Biochemist: The target is large ribosomal subunit protein uL18: MARKGREQMRKIRHKRVRKGVAGTAERPRLCVYRSLRHIIVQAIDDDAGVTLAYASSLEEDVNGGGAVIGAKEIGKRIAERLKEKGITQVVFDRGGYRYAGRVAALANSAREGGLQF

The starting antibody Fv, numbered sequentially along each chain (HC heavy, LC light), is: VH: QVQLVQSGGEVKKPGASVKVSCKASGYEFLFGWISWVRQAPGQGLEWMGWIQPLPVTTKYAQKVQGRVSMTIDTHTSTANMELRSLRSDDTAVYYCAKLIVPDPKKKSTEPKWVWGQGTTVTVSS VL: DVVMTQSPLSLPVTLGQPASISCRSSQSLLDSRGNSRLSWFQQRPGQSPRRLIYKASNRDSGVPDRFSGSGSGTDFTLKISRVEAEDVGVYYCMQISNGIITFGGGTKVEIK

Structural biologist: All structures and effects here come from prediction, not measurement, and real binding may differ.

Biochemist: The HC Phe31→Leu/HC Pro102→Lys/LC Arg37→Tyr variant and the starting design bind about equally. True or false?

Structural biologist: True, as predicted, so the start remains the running best. In CDR-H1, Leu31 keeps phenylalanine's packing against target Gln42 and Tyr54 but loses Ile40, which HC Tyr27 picks up. Lys102 gives up a faint touch on Tyr54, and LC Tyr37 forfeits salt bridges to target Asp45 and Asp47. New contacts elsewhere may compensate.

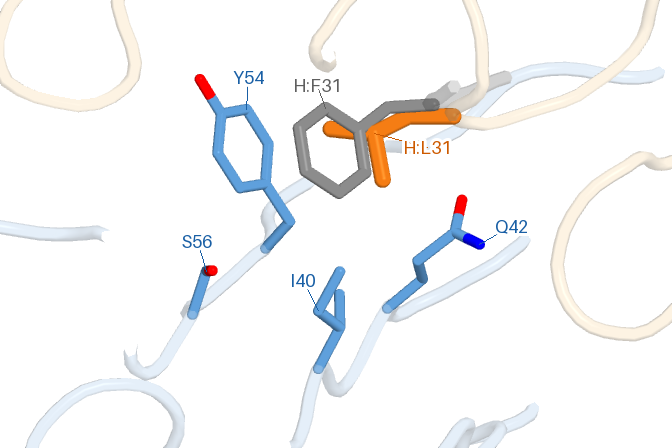
HC Phe31→Leu near target Ile40, Gln42 and Tyr54, with the old side chain gray, the new orange and target residues blue. In every panel, a dashed line is a polar contact in that particular model; only those that persist from model to model count as bonds in the text.

Biochemist: Can I order HC Val101→Leu/LC Asn98→Gly without worrying about losing binding?

Structural biologist: Yes, predicted binding holds steady, though the running best stays. In CDR-H3, leucine rests on target Thr51 and Tyr54 as valine does. LC position 98, in CDR-L3, hydrogen-bonds to target Asp47 through its backbone, which glycine can do too.

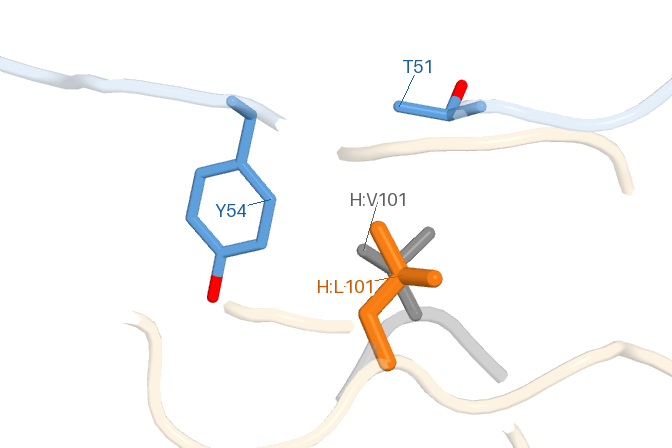
HC Val101→Leu beside target Thr51 and Tyr54.

Biochemist: Is HC Phe31→Pro/HC Leu99→Val/HC Val101→Phe harmful or helpful?

Structural biologist: Very harmful, the predictions suggest. The original residues cover target Ile40, Gln42, Val50, Thr51 and Tyr54, but the variant cannot be placed reliably. Proline might distort CDR-H1, or phenylalanine might crowd position 101.

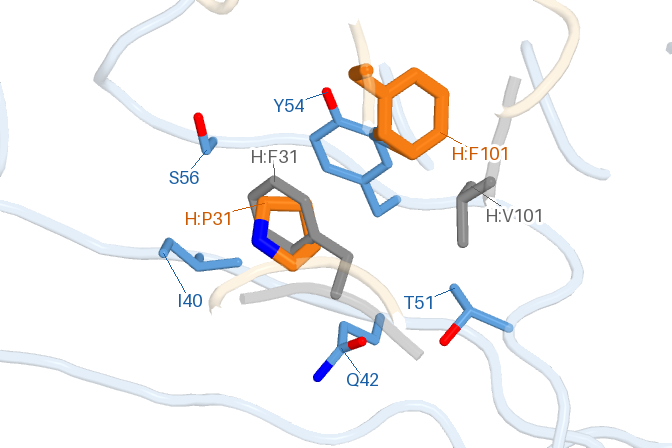
HC Phe31→Pro/HC Val101→Phe near target Ile40, Gln42, Thr51 and Tyr54.

Biochemist: What happens to affinity with LC Arg33→Ile/LC Gly99→Thr?

Structural biologist: Predicted affinity falls. Position 33, in CDR-L1, shifts from target Ala25 to Glu26. Gly99 forms backbone hydrogen bonds with target Asp46 and Asp47, whereas threonine only grazes Asp46. That close approach may need glycine's small size and flexibility.

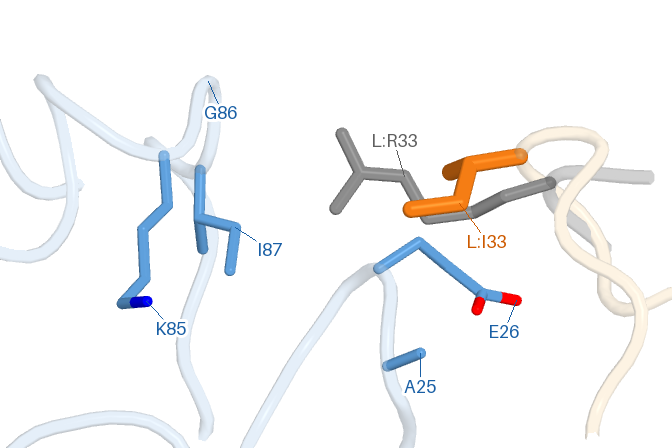
LC Arg33→Ile near target Ala25, Glu26 and Lys85.

Biochemist: Tell me whether HC Phe31→Ile/HC Leu99→Glu leaves binding better or worse than the running best.

Structural biologist: Better in the prediction, and this becomes the running best. Ile31 keeps target Tyr54 but loses Ile40 and Gln42, while Glu99, in CDR-H3, only brushes the Val50 that leucine leans on. LC Arg33 gains a hydrogen bond to the target's Lys85 backbone, but the thinner contacts at the edited sites don't explain the gain.

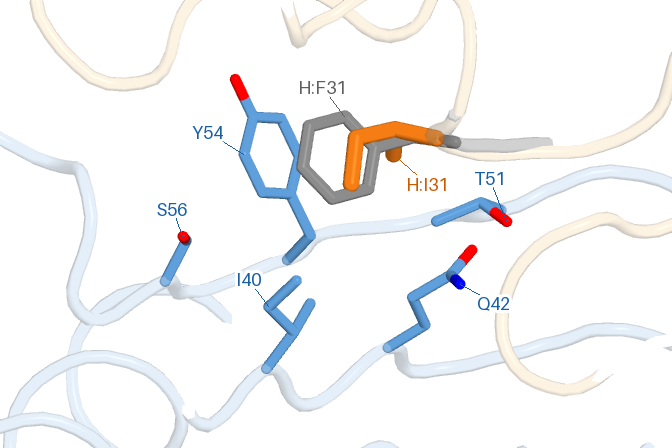
HC Phe31→Ile near target Ile40, Gln42 and Tyr54.

Biochemist: The HC Glu99→His/LC Arg33→Lys variant and the running best bind about equally. True or false?

Structural biologist: False; it is predicted to bind far worse. Histidine gains a hydrogen bond to the target's Gly49 backbone, but lysine loses Ala25 and the Lys85 bond, settling against Glu26. Arginine's reach and forked tip may matter beyond its charge, though either edit could be responsible.

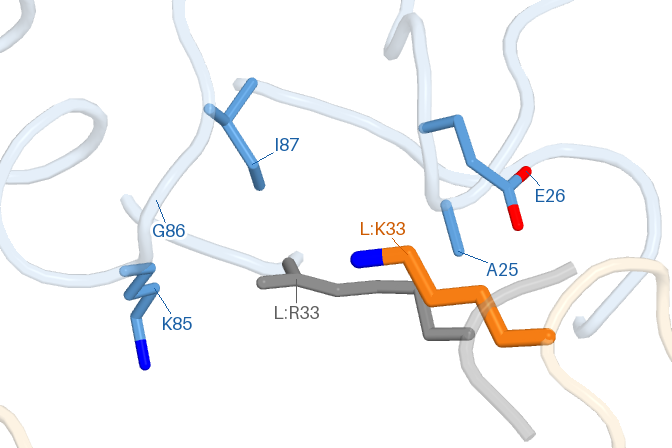
LC Arg33→Lys near target Ala25, Glu26 and Lys85.

Biochemist: Can I order HC Gly32→His/HC Gln52→Lys/HC Leu54→Gly and expect to keep binding?

Structural biologist: No, expect a large drop. Positions 32 and 54 both lose backbone hydrogen bonds to target Gln42, and Gly54, in CDR-H2, has no side chain to cover Tyr33. Lys52 replaces glutamine's light contacts with a salt bridge to target Asp46, but sits near Arg29, which probably repels it.

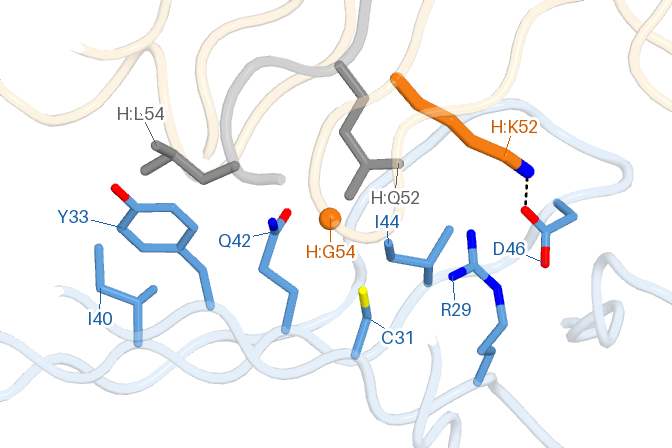
HC Gln52→Lys/HC Leu54→Gly near target Arg29, Tyr33, Gln42 and Asp46.

Biochemist: Does HC Ile31→Arg/HC Gly32→Glu/HC Pro104→Tyr help or harm?

Structural biologist: It harms predicted binding greatly, and no dependable binding arrangement emerges. In the running best, Ile31 and Pro104 both meet target Tyr54, Pro104 also meets Arg81, and Gly32 bonds to Gln42. Larger, more polar residues may not fit there.

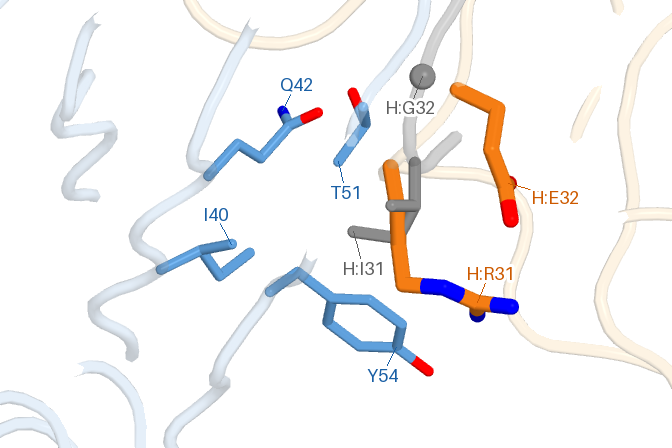
HC Ile31→Arg/HC Gly32→Glu, laid onto the earlier design's pose, near target Gln42 and Tyr54.

Biochemist: How does affinity respond to HC Val101→Tyr/HC Lys105→Ile?

Structural biologist: Computed affinity falls sharply. Tyrosine retains target Thr51 and Tyr54 and even hydrogen-bonds to the Thr51 backbone. Ile105 escapes the like charge of target Arg77 but loses a salt bridge to Asp61. That loss could matter, as could bulk at 101, where phenylalanine also accompanies a steep fall.

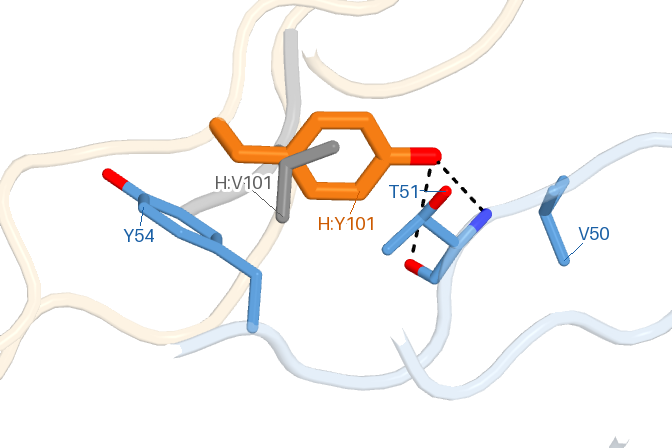
HC Val101→Tyr beside target Val50, Thr51 and Tyr54.

Biochemist: Is binding better or worse with HC Tyr27→Leu/HC Val101→Gln?

Structural biologist: Worse, as modelled. Leu27, in CDR-H1, loses tyrosine's contacts with target Ser56 and Leu58. Gln101 still lies against Thr51 and Tyr54, but a polar amide may suit that surface less than valine or leucine.

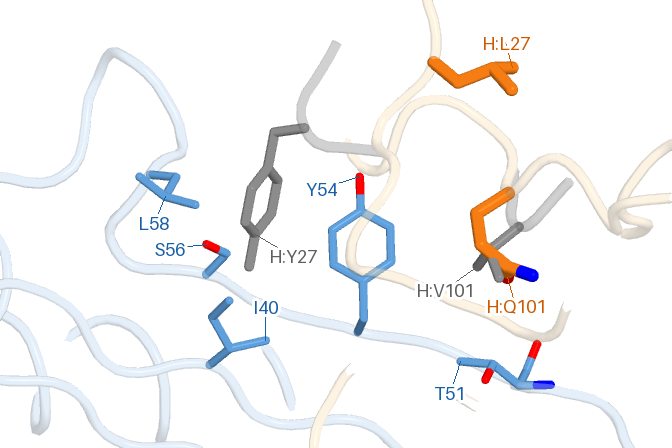
HC Val101→Gln/HC Tyr27→Leu near target Thr51, Tyr54, Ser56 and Leu58.

Biochemist: The HC Gln52→Phe/HC Leu54→Met/LC Ile101→Ser variant and the running best bind about equally. True or false?

Structural biologist: False; it is predicted to bind better and becomes the running best. Phe52 packs against target Cys31, Gln42 and Ile44, which glutamine only skims, so a ring plausibly fills this largely nonpolar strand surface better. Met54 keeps Tyr33 but loses the backbone bond to Gln42, and HC Leu30 now makes one. LC position 101 has no lasting contact either way. The gain comes despite losing the salt bridges from HC Lys105 to target Asp61 and LC Arg37 to target Asp47.

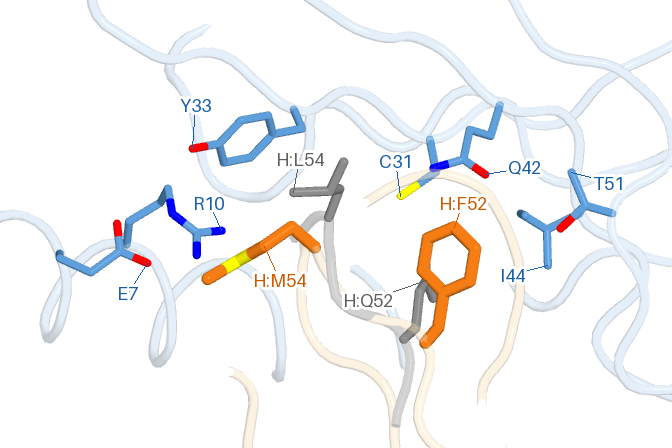
HC Gln52→Phe/HC Leu54→Met near target Cys31, Tyr33, Gln42 and Ile44.

Biochemist: Can I order HC Ile31→Leu/HC Gly32→Ala/LC Asn98→Asp without risking binding?

Structural biologist: No, predicted binding drops steeply. Leu31 and Ala32 preserve the contacts with target Gln42 and Tyr54, but LC Asp98 puts a negative charge beside target Asp47, and HC Glu99 loses its hold on Val50 and Thr51. Repulsion is plausible, although every variant replacing Gly32 also fares much worse.

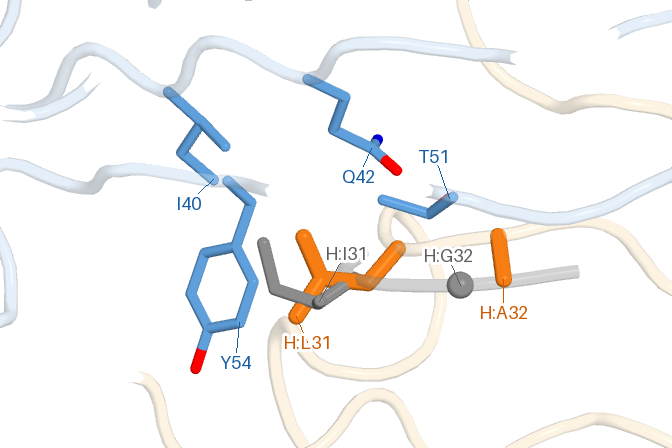
HC Ile31→Leu/HC Gly32→Ala near target Gln42, Thr51 and Tyr54.

Biochemist: Is HC Thr57→Ile/HC Pro104→Phe/LC Ile96→Thr harmful or helpful?

Structural biologist: Neither, going by the predictions, so the running best stands. Ile57, in CDR-H2, trades faint contacts with target Arg29 and Asp46 for packing against Arg18. Phe104 keeps Arg81 but loses Tyr54, and LC Thr96 still meets Ala48. Gains and losses may cancel.

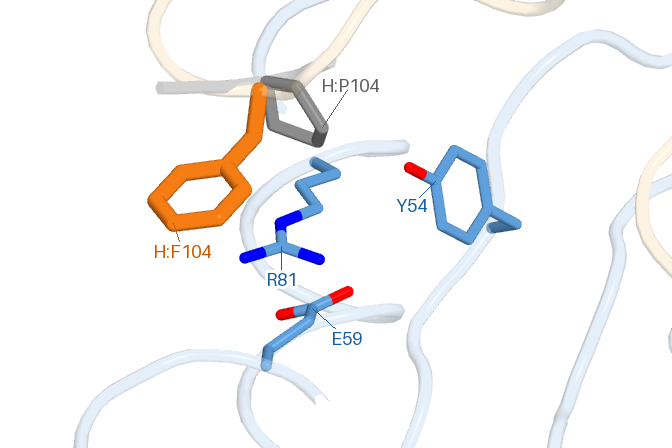
HC Pro104→Phe near target Tyr54 and Arg81.

Biochemist: What happens to affinity when HC Pro55→Thr/LC Ile96→Val is introduced?

Structural biologist: Predicted affinity rises, giving a new running best. Thr55 gives up proline's packing on target Cys31 and Gly95, but HC Met54 gains Cys31 and Val32, and HC Trp33 hydrogen-bonds to Thr51. LC Val96 keeps target Ala48. Removing proline may let CDR-H2 settle, though neither edit appears alone.

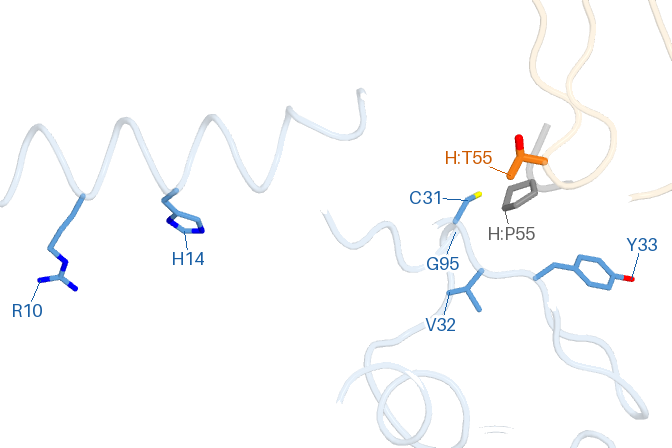
HC Pro55→Thr near target Cys31, Val32 and Gly95.

Biochemist: Tell me whether HC Trp33→Phe/HC Asp103→Val leaves binding better or worse.

Structural biologist: Neither; predicted binding is about equal, and the running best stays. Phenylalanine loses tryptophan's hydrogen bond to target Thr51 but still covers Ile44, Gly49 and Val50, suggesting that the packing matters more. Position 103 only brushes target Tyr54 either way.

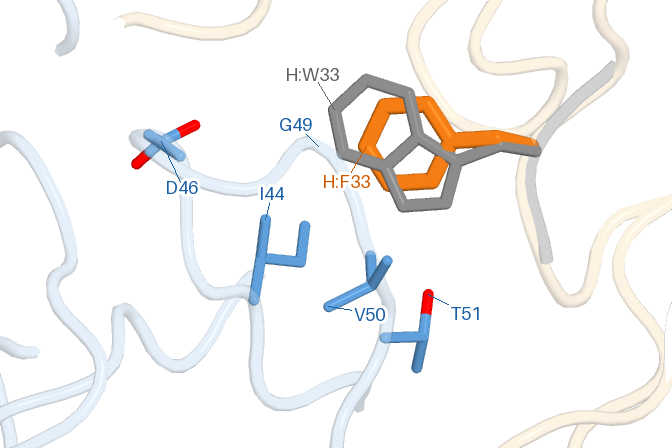
HC Trp33→Phe near target Ile44, Gly49, Val50 and Thr51.

Biochemist: Which design is best overall?

Structural biologist: The one carrying HC Phe31→Ile/HC Gln52→Phe/HC Leu54→Met/HC Pro55→Thr/HC Leu99→Glu/LC Ile96→Val/LC Ile101→Ser. It is predicted to bind far better than the start, with a confidently modelled interface: VH: QVQLVQSGGEVKKPGASVKVSCKASGYEFLIGWISWVRQAPGQGLEWMGWIFPMTVTTKYAQKVQGRVSMTIDTHTSTANMELRSLRSDDTAVYYCAKEIVPDPKKKSTEPKWVWGQGTTVTVSS VL: DVVMTQSPLSLPVTLGQPASISCRSSQSLLDSRGNSRLSWFQQRPGQSPRRLIYKASNRDSGVPDRFSGSGSGTDFTLKISRVEAEDVGVYYCMQVSNGISTFGGGTKVEIK

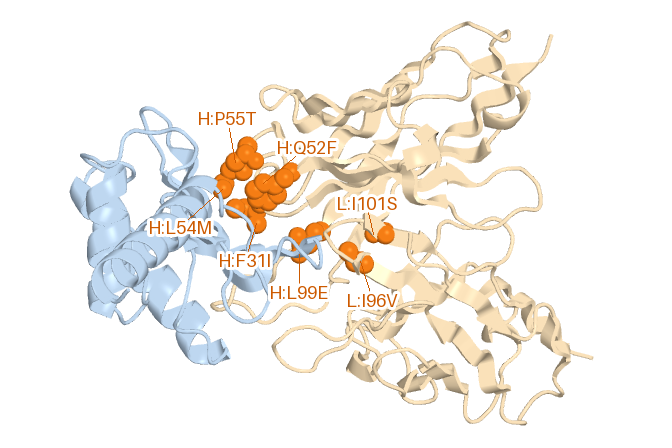
The whole final complex, with the target pale blue, the binder pale orange and side chains differing from the start as orange spheres.

Biochemist: So what does this target want from a binder?

Structural biologist: The predictions favor nonpolar cover across its strands. That means aromatic rings at HC 33 and 52 against target Ile44, methionine at HC 54 over target Cys31 through Tyr33, and modest aliphatic residues at HC 31 and 101 against target Tyr54. Hydrogen bonds complete the fit: the backbones of HC Leu30 and Gly32 to target Gln42, HC Glu99 to target Thr51, LC Arg33 to the target's Lys85 backbone, and the backbones of LC Asn98 and Gly99 to target Asp47. Several salt bridges appear dispensable.

Since edits come in groups, individual blame is uncertain. Still, the predictions argue against replacing HC Gly32, LC Gly99 or LC Arg33, stripping the side chain from HC 54, putting aromatic or polar residues at HC 101, and placing like charges beside target Arg29 or Asp47.